Scientist: The surface our binder is meant to cover is a stretch of helices and connecting loops on a TetR/AcrR family transcriptional regulator from Lachnospiraceae.

The target sequence is MYKKQTSTVALQSQKWIAQALLRLLEQYSFKEITVTQICLEAGLVRKTFYRNFRTKEDIIHYIIDQLFLSFQTVFDIRTTPPLEIFTHYYEYWAKEKRLLTILHRDELFYLLTRKYVEYVDSVNLYFFQSHNGAFAELESYAVRFIAGGMVSILEHWLECGFKEPIDKLTQLTETLLLSANMYLSSSHLD

The starting minibinder is MSEEVLKEIFEIMGEGKDEESAEEAWRRVQQLLKENPDDLDEFGPMFFFFLYIASLALSSLFS

Backbone model:
């Protein structure tokens, strides 16, 4: 969607354009915002915009990608205890309440959901290419169900004004994953 | 991430079918990632987050 860049100047232009859009979204709906307004806010000409983005929607894809990359700022996957992973997951999204609220307000939250599916499909591709079990087809459905459930919980938490505390959401998420695991084990009589 | 490291990660997570918990298997994955510091950047942390989730959901199916 947005153009992949490697030069320092091009990477900085993408950041400035994205930050300009985020500032405008504090005051205007996404539908009302024009490319011209984004360029004026960023202090950039339209030619520089079109070197980086085809449409204003492509900026949202860039923002979501940066959001997923910044997840590492709340934990290091190499060292974080497994029991703390869901706490850190909800802590991260709690830091992004304003952005999540804007995405939901402007009917853009589905782009976050699609990004979850992209990560799930990437994991499923690598997982099943290496070795097939008896349930390779069903495993992809289970991973999709879990990821879909997690993004649905996140959207509901947002819709409820983020009122539920993180430790309760973490406990719920862990309980649901353990319950699904116990069900699959008992169904296969292993 | 090299294909060898990724294959080893999936083998570790699939081997968790005995009395080893998914948590213990994930700690072994974490050690492998520490030993291969250049590979994490290719996929980013959300890929490994979803890999961990997939492992938890499916651990009993590899028993």
């Amino acid at each position: 969607m947005y153009k992949k860049q490697t030069s320092t100047v091009a990477l900085q232009s993408q950041k400035w354009i994205a930050q300009a859009l985020l500032r405008l979204l504090e005051q205007y709906s996404f539908k009302e915002i024009t490319v011209t307004q984004i360029c004026l806010e960023a202090g950039l000409v339209r030619k520089t915009f079109y070197r980086n983005f085809r449409t204003k929607e492509d900026i949202i894809h860039y923002i979501i990608d940066q959001l997923f990359l910044s997840f590492q700022t709340v934990f290091d996957i190499r060292t974080t205890p497994p029991l703390e992973i869901f706490t850190h997951y909800y802590e991260y999204w709690a830091k992004e309440k304003r952005l999540l609220t804007i995405l939901h307000r402007d009917e853009l939250f589905y782009l976050l959901t699609r990004k979850y599916v992209e990560y799930v499909d990437s994991v499923n591709l690598y997982f099943f290419q290496s070795h097939n079990g008896a349930f390779a087809e069903l495993e992809s459905y289970a991973v999709r169900f879990i990821a879909g459930g997690m993004v649905s919980i996140l959207e509901h938490w947002l819709e409820c004004g983020f009122k539920e505390p993180i430790d309760k959401l973490t406990q719920l998420t862990e309980t649901l994953l353990l319950s699904a695991n116990m069900y699959l084990s008992s169904s296969h009589l292993d | 991430m090299s294909e060898e490291v990724l294959k080893e990660i999936f083998e570790i997570m699939g081997e968790g079918k005995d009395e080893e918990s998914a948590e213990e298997a994930w700690r072994r994955v974490q050690q492998l990632l520490k030993e291969n510091p250049d590979d994490l950047d290719e996929f980013g942390p959300m890929f490994f987050f979803f890999l961990y989730i997939a492992s938890l959901a499916l651990s009993s199916l590899f028993s």

Colleague: All structures and outcomes here come from computation, not experiment. Each variant is compared with the template, the best design so far. Initially that is the starting binder, which the model cannot place reliably on the target.

Scientist: What do Q30R and F49L do?

Colleague: They are predicted to weaken binding. Binder helix 2 gains a positive charge and helix 4 loses an aromatic ring. Neither design has a dependable pose, so contacts cannot tell us why.

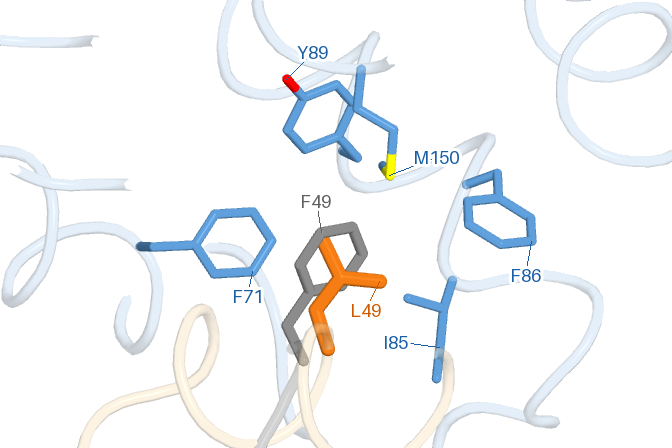
F49L near target F86, Y89 and M150, with the old side chain gray, the new one orange and target residues blue. Each close-up shows one of several predicted models, with close polar atoms joined by dashes; the discussion ignores those that don't recur across predictions.

Scientist: And L40A with A57V?

Colleague: Predicted binding is essentially unchanged. One edit trims a side chain in helix 3, the other adds a branched one in helix 4. Placement stays uncertain, and we keep the template.

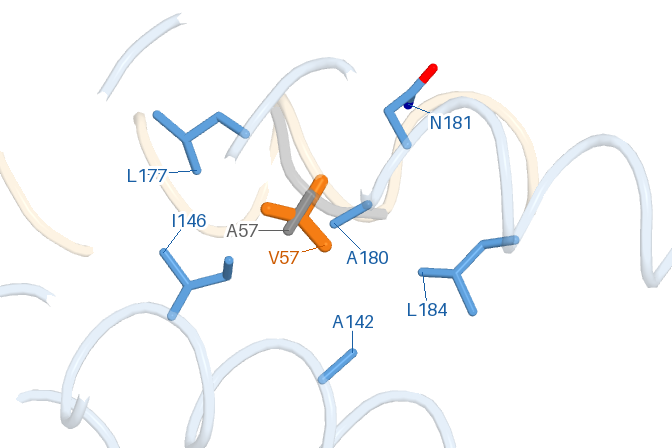
A57V near target I146, L177 and N181.

Scientist: How about A22D, D41E, F43Y and F50L?

Colleague: That variant is less likely to bind, by the model. Helix 2 gains an acid, helix 3 a longer acid and a hydroxyl, and helix 4 loses a ring. With no settled pose, the cause is unclear.

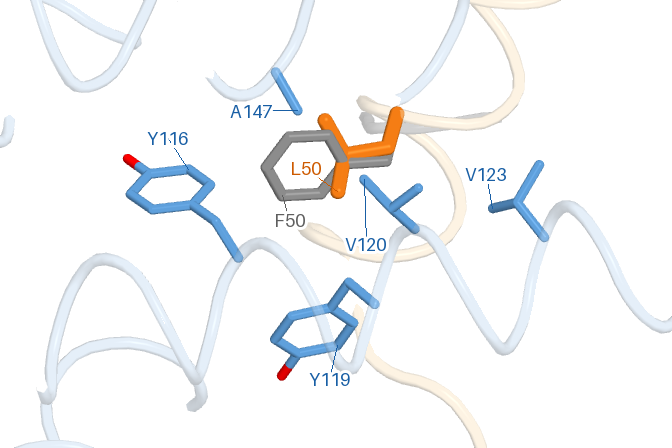
F50L near target Y116, Y119 and V120.

Scientist: Suppose we make F10Y and F49W.

Colleague: The pair is expected to reduce affinity. These positions in helices 1 and 4 stay aromatic but grow larger and able to donate hydrogen bonds. There is still no reliable interface to interpret.

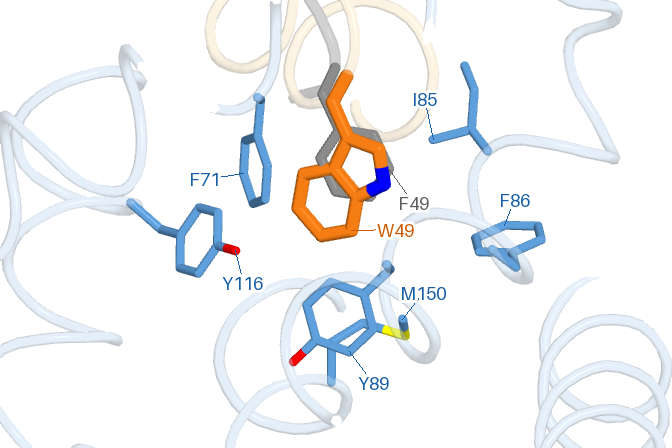
F49W near target I85, F86 and Y89.

Scientist: What about F43L and M46R?

Colleague: They are predicted to be damaging. Besides removing a ring from helix 3, they replace a flexible hydrophobic residue in helix 4 with a charged one. Burying a charge can be costly, but the pose is too uncertain to show whether that happens.

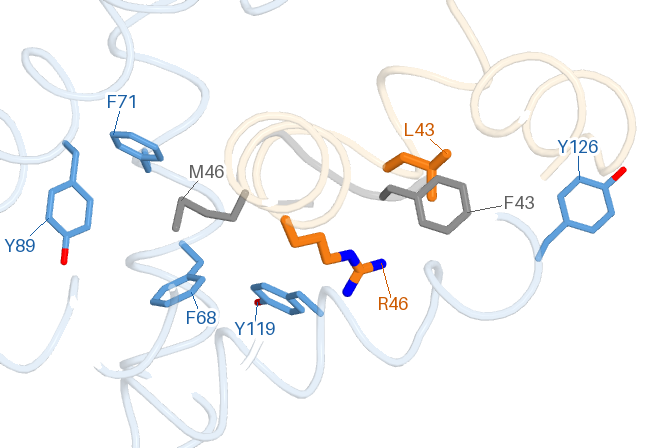
M46R and F43L near target F68, F71, Y119 and Y126.

Scientist: And F43L paired with F47L?

Colleague: Predicted binding is reduced, again without a trustworthy pose. Leucine keeps these sites in helices 3 and 4 hydrophobic but lacks phenylalanine's flat face. F43L is never tested alone, so we cannot blame it for either setback.

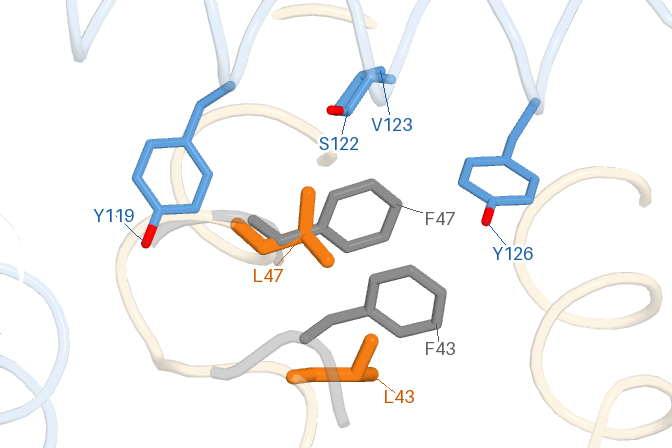
F47L and F43L near target Y119, V123 and Y126.

Scientist: What comes of E19K, L40Y, F43Y and P45A?

Colleague: This variant is more likely to bind, by the model, and becomes the template. It now has a defined pose. Binder K19 in helix 2 forms a salt bridge with target E174, which the old glutamate would presumably repel, and touches L178. Y40 in helix 3 hydrogen-bonds to target D76 and lies against I77 and R78, while Y43 makes no consistent contact. A45 in helix 4 meets target Q72 and, unlike proline, has a backbone NH available. Any of these edits could contribute.

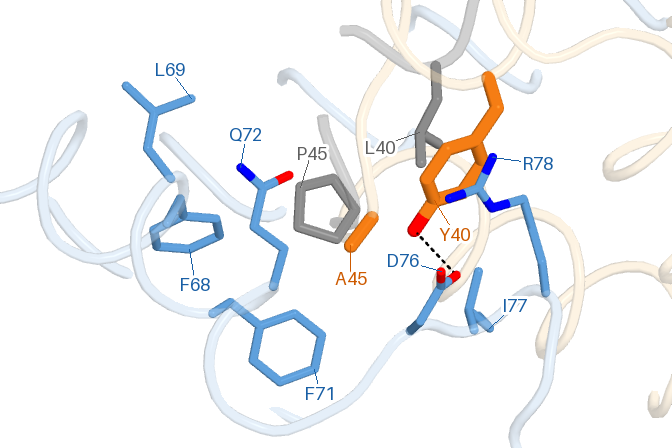
P45A and L40Y near target Q72, D76, I77 and R78.

Scientist: From there, what do E3N, K17M, F48M and A57Y do?

Colleague: They are predicted to weaken binding, and the pose becomes uncertain. In the template, binder E3 in helix 1 only grazes target Y126, and loop residue K17 grazes N181. In helix 4, F48 rests on target I77, while A57 fits against I146 and L177 with a backbone hydrogen bond to N181. Tyrosine may be too bulky for such a close approach, though losing the F48 ring could matter too.

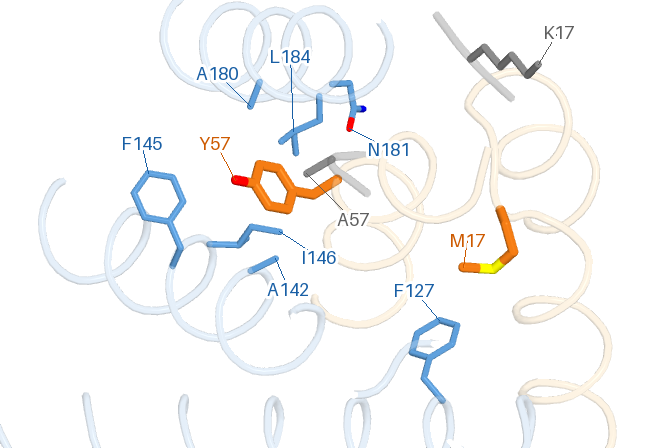
A57Y and K17M near target I146, N181 and L184.

Scientist: What about Q30M and Y52K?

Colleague: Predicted binding is sharply reduced, with no reliable pose left. Q30 in helix 2 hydrogen-bonds to the backbone of target I77 and T80 and touches R78. Methionine lacks the amide for those bonds. Y52 in helix 4 covers target I85 and F86, a greasy patch that probably suits lysine poorly.

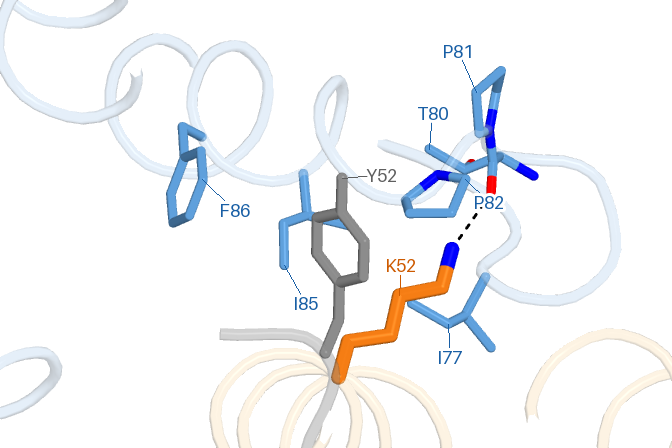
Y52K near target P82, I85 and F86.

Scientist: And A22V with E23D, both in helix 2?

Colleague: These are predicted to be advantageous, and both carry forward. Position 22 has no lasting target contact before or after. The shorter D23 keeps target P82 but gives up L83, while binder W26 gains contact with target I85. Helix 2 may settle differently, but the contacts do not clearly explain the gain.

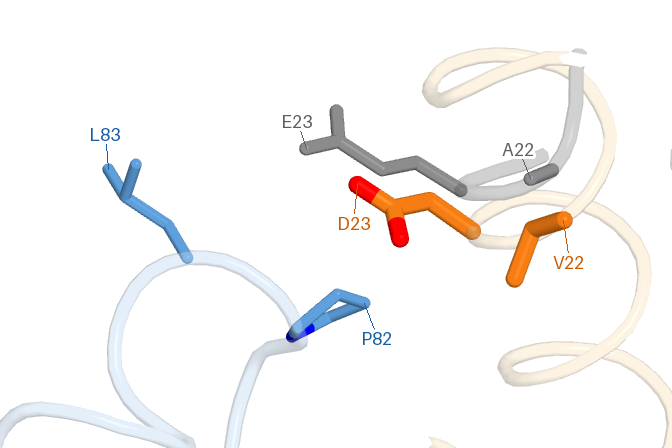
E23D and A22V near target P82 and L83.

Scientist: How do L6V and L51V fare?

Colleague: They are predicted to be tolerated, with no real gain, so the template stands. Position 6 in helix 1 touches target Y126 either way. Position 51 in helix 4 keeps target V123 but loses F127, which binder M13 picks up, perhaps compensating.

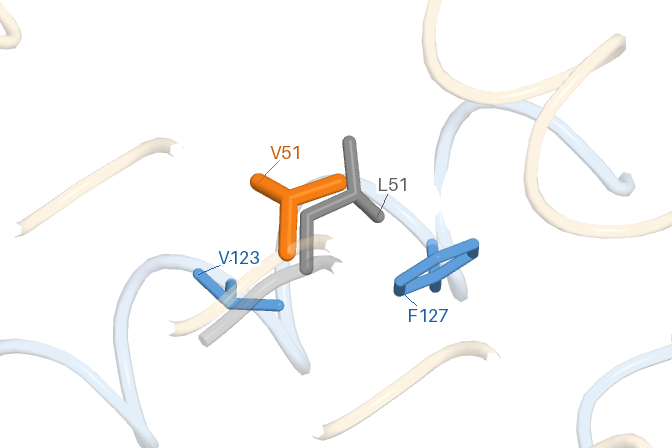
L51V near target V123 and F127.

Scientist: What happens with W26M and I53A?

Colleague: Predicted binding is improved, giving a new template. M26 in helix 2 reaches the same target residues as tryptophan: I77, P82 and I85. In helix 4, I53 presses on target F86, M150 and L177, which alanine only brushes. Meanwhile binder Y40 gains a hydrogen bond to the backbone of target I77, and Y52 one to that of P82, which it also packs against. Less bulk may let these neighbours seat more closely.

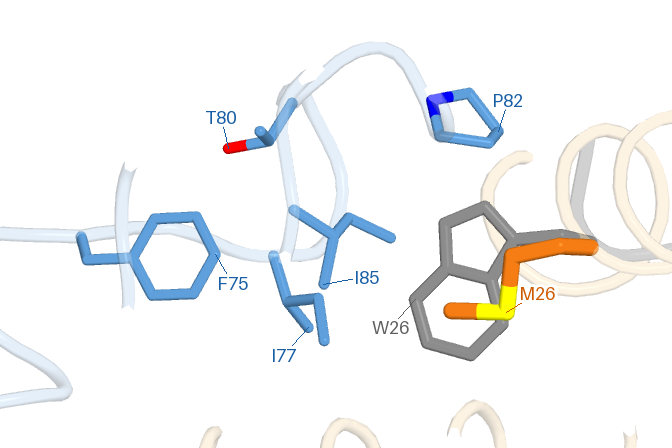
W26M near target I77, P82 and I85.

Scientist: And K19V with F49Y?

Colleague: That pair is expected to reduce affinity greatly, and the model no longer places the binder reliably. Valine cannot make K19's salt bridge to target E174. F49 in helix 4 nestles among target I85, F86, Y89 and M150, where an added hydroxyl might lack room or a partner. Either edit could be responsible.

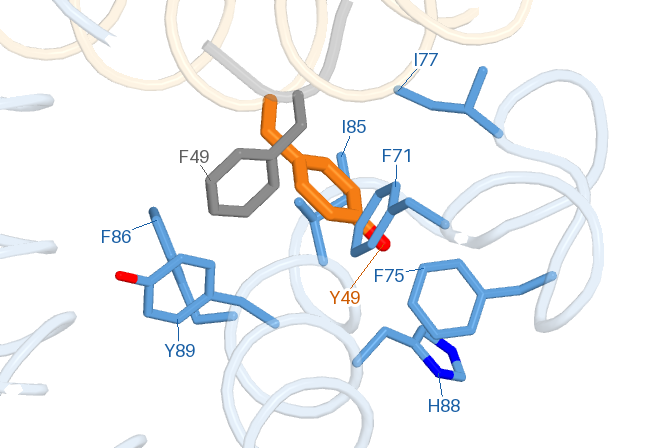
F49Y near target I85, F86 and Y89.

Scientist: What about L51M and A54L in helix 4?

Colleague: They are predicted to strengthen binding, and the template takes both. A54 only skims target V123, F127 and I146, whereas leucine packs against V120, V123, V143 and I146, plausibly filling a hydrophobic hollow. M51 keeps target F127 and gives up V123. The gain comes despite binder S55 losing its backbone hydrogen bond to target N181.

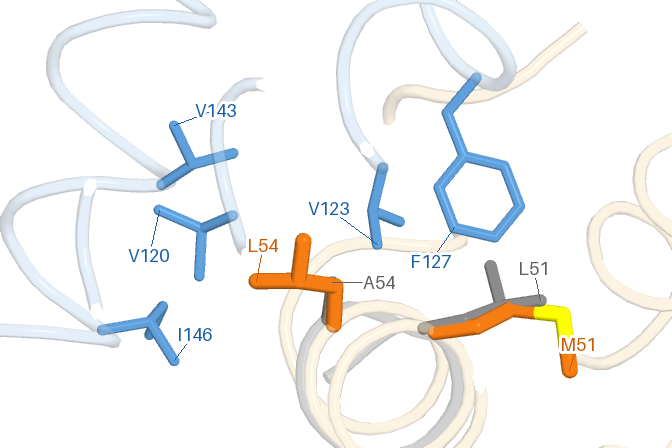
A54L and L51M near target V120, V123, F127, V143 and I146.

Scientist: And L33I, Y52M, L58P and L61F?

Colleague: This variant is far less likely to bind, by the model, and has no dependable pose. In the template, L33 in helix 2 touches target R78. Along helix 4, Y52 bonds to the backbone of target P82 and covers I85 and F86. L58 meets target A142, V143 and I146, and L61 meets F128, F135 and L184. Methionine lacks tyrosine's hydroxyl, proline may disrupt the helix, and phenylalanine may crowd its site, but these effects cannot be separated.

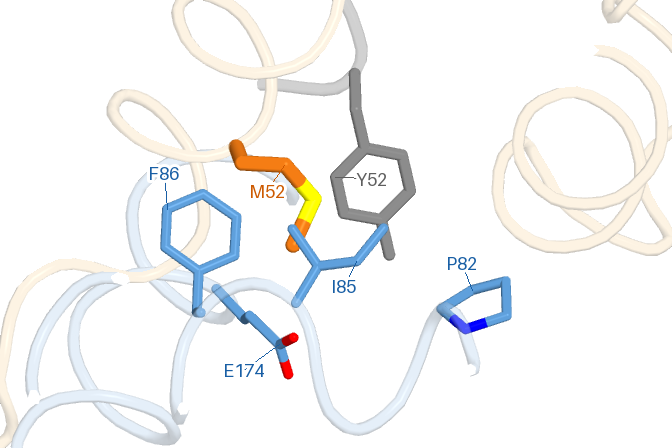
Y52M near target P82, I85 and F86, with the variant laid onto the earlier design's pose.

Scientist: Which design is best overall?

Colleague: The one combining E19K, A22V, E23D, W26M, L40Y, F43Y, P45A, L51M, I53A and A54L. Its predicted binding is greatly improved over the start, and its interface is confidently modelled.

Its sequence is MSEEVLKEIFEIMGEGKDKESVDEAMRRVQQLLKENPDDYDEYGAMFFFFMYALSLALSSLFS

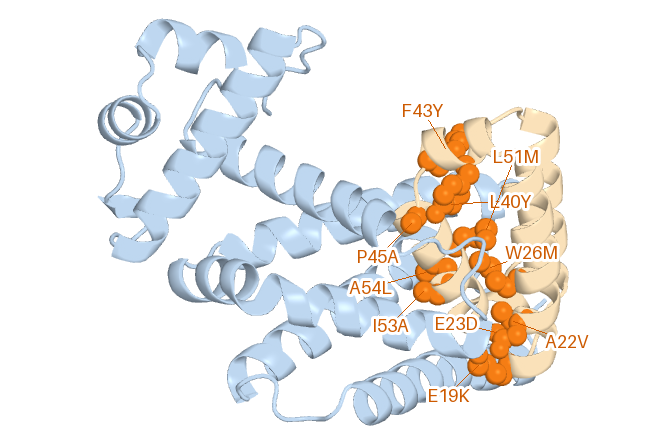
The final complex, with the target pale blue, the binder pale orange and side chains that differ from the start as orange spheres.

Scientist: So what does this target want from a binder?

Colleague: The predictions favor a long hydrophobic helix 4 at the centre. In the final model, binder M46 lies against target F68 and F71, F47 against Y119 and Y126, F49 against F86 and Y89, and F50 against Y116 and V120. Leucines at binder positions 54, 56, 58 and 61 extend the packing, with small alanines at 53 and 57.

Around that core, they favor well-matched polar groups: binder K19 for target E174, Q30 and Y52 for the target backbone at I77, T80 and P82, Y43 for target Y126, and S59 and S60 for target N181. Binder M26 and Y40 cover target I77.

Since edits always come in groups, the cautions are inferences. The predictions argue against charge at binder positions 46 and 52, replacing the phenylalanines of helix 4, a large ring at 57, proline at 58, and removing the polar groups at 19, 30 and 52.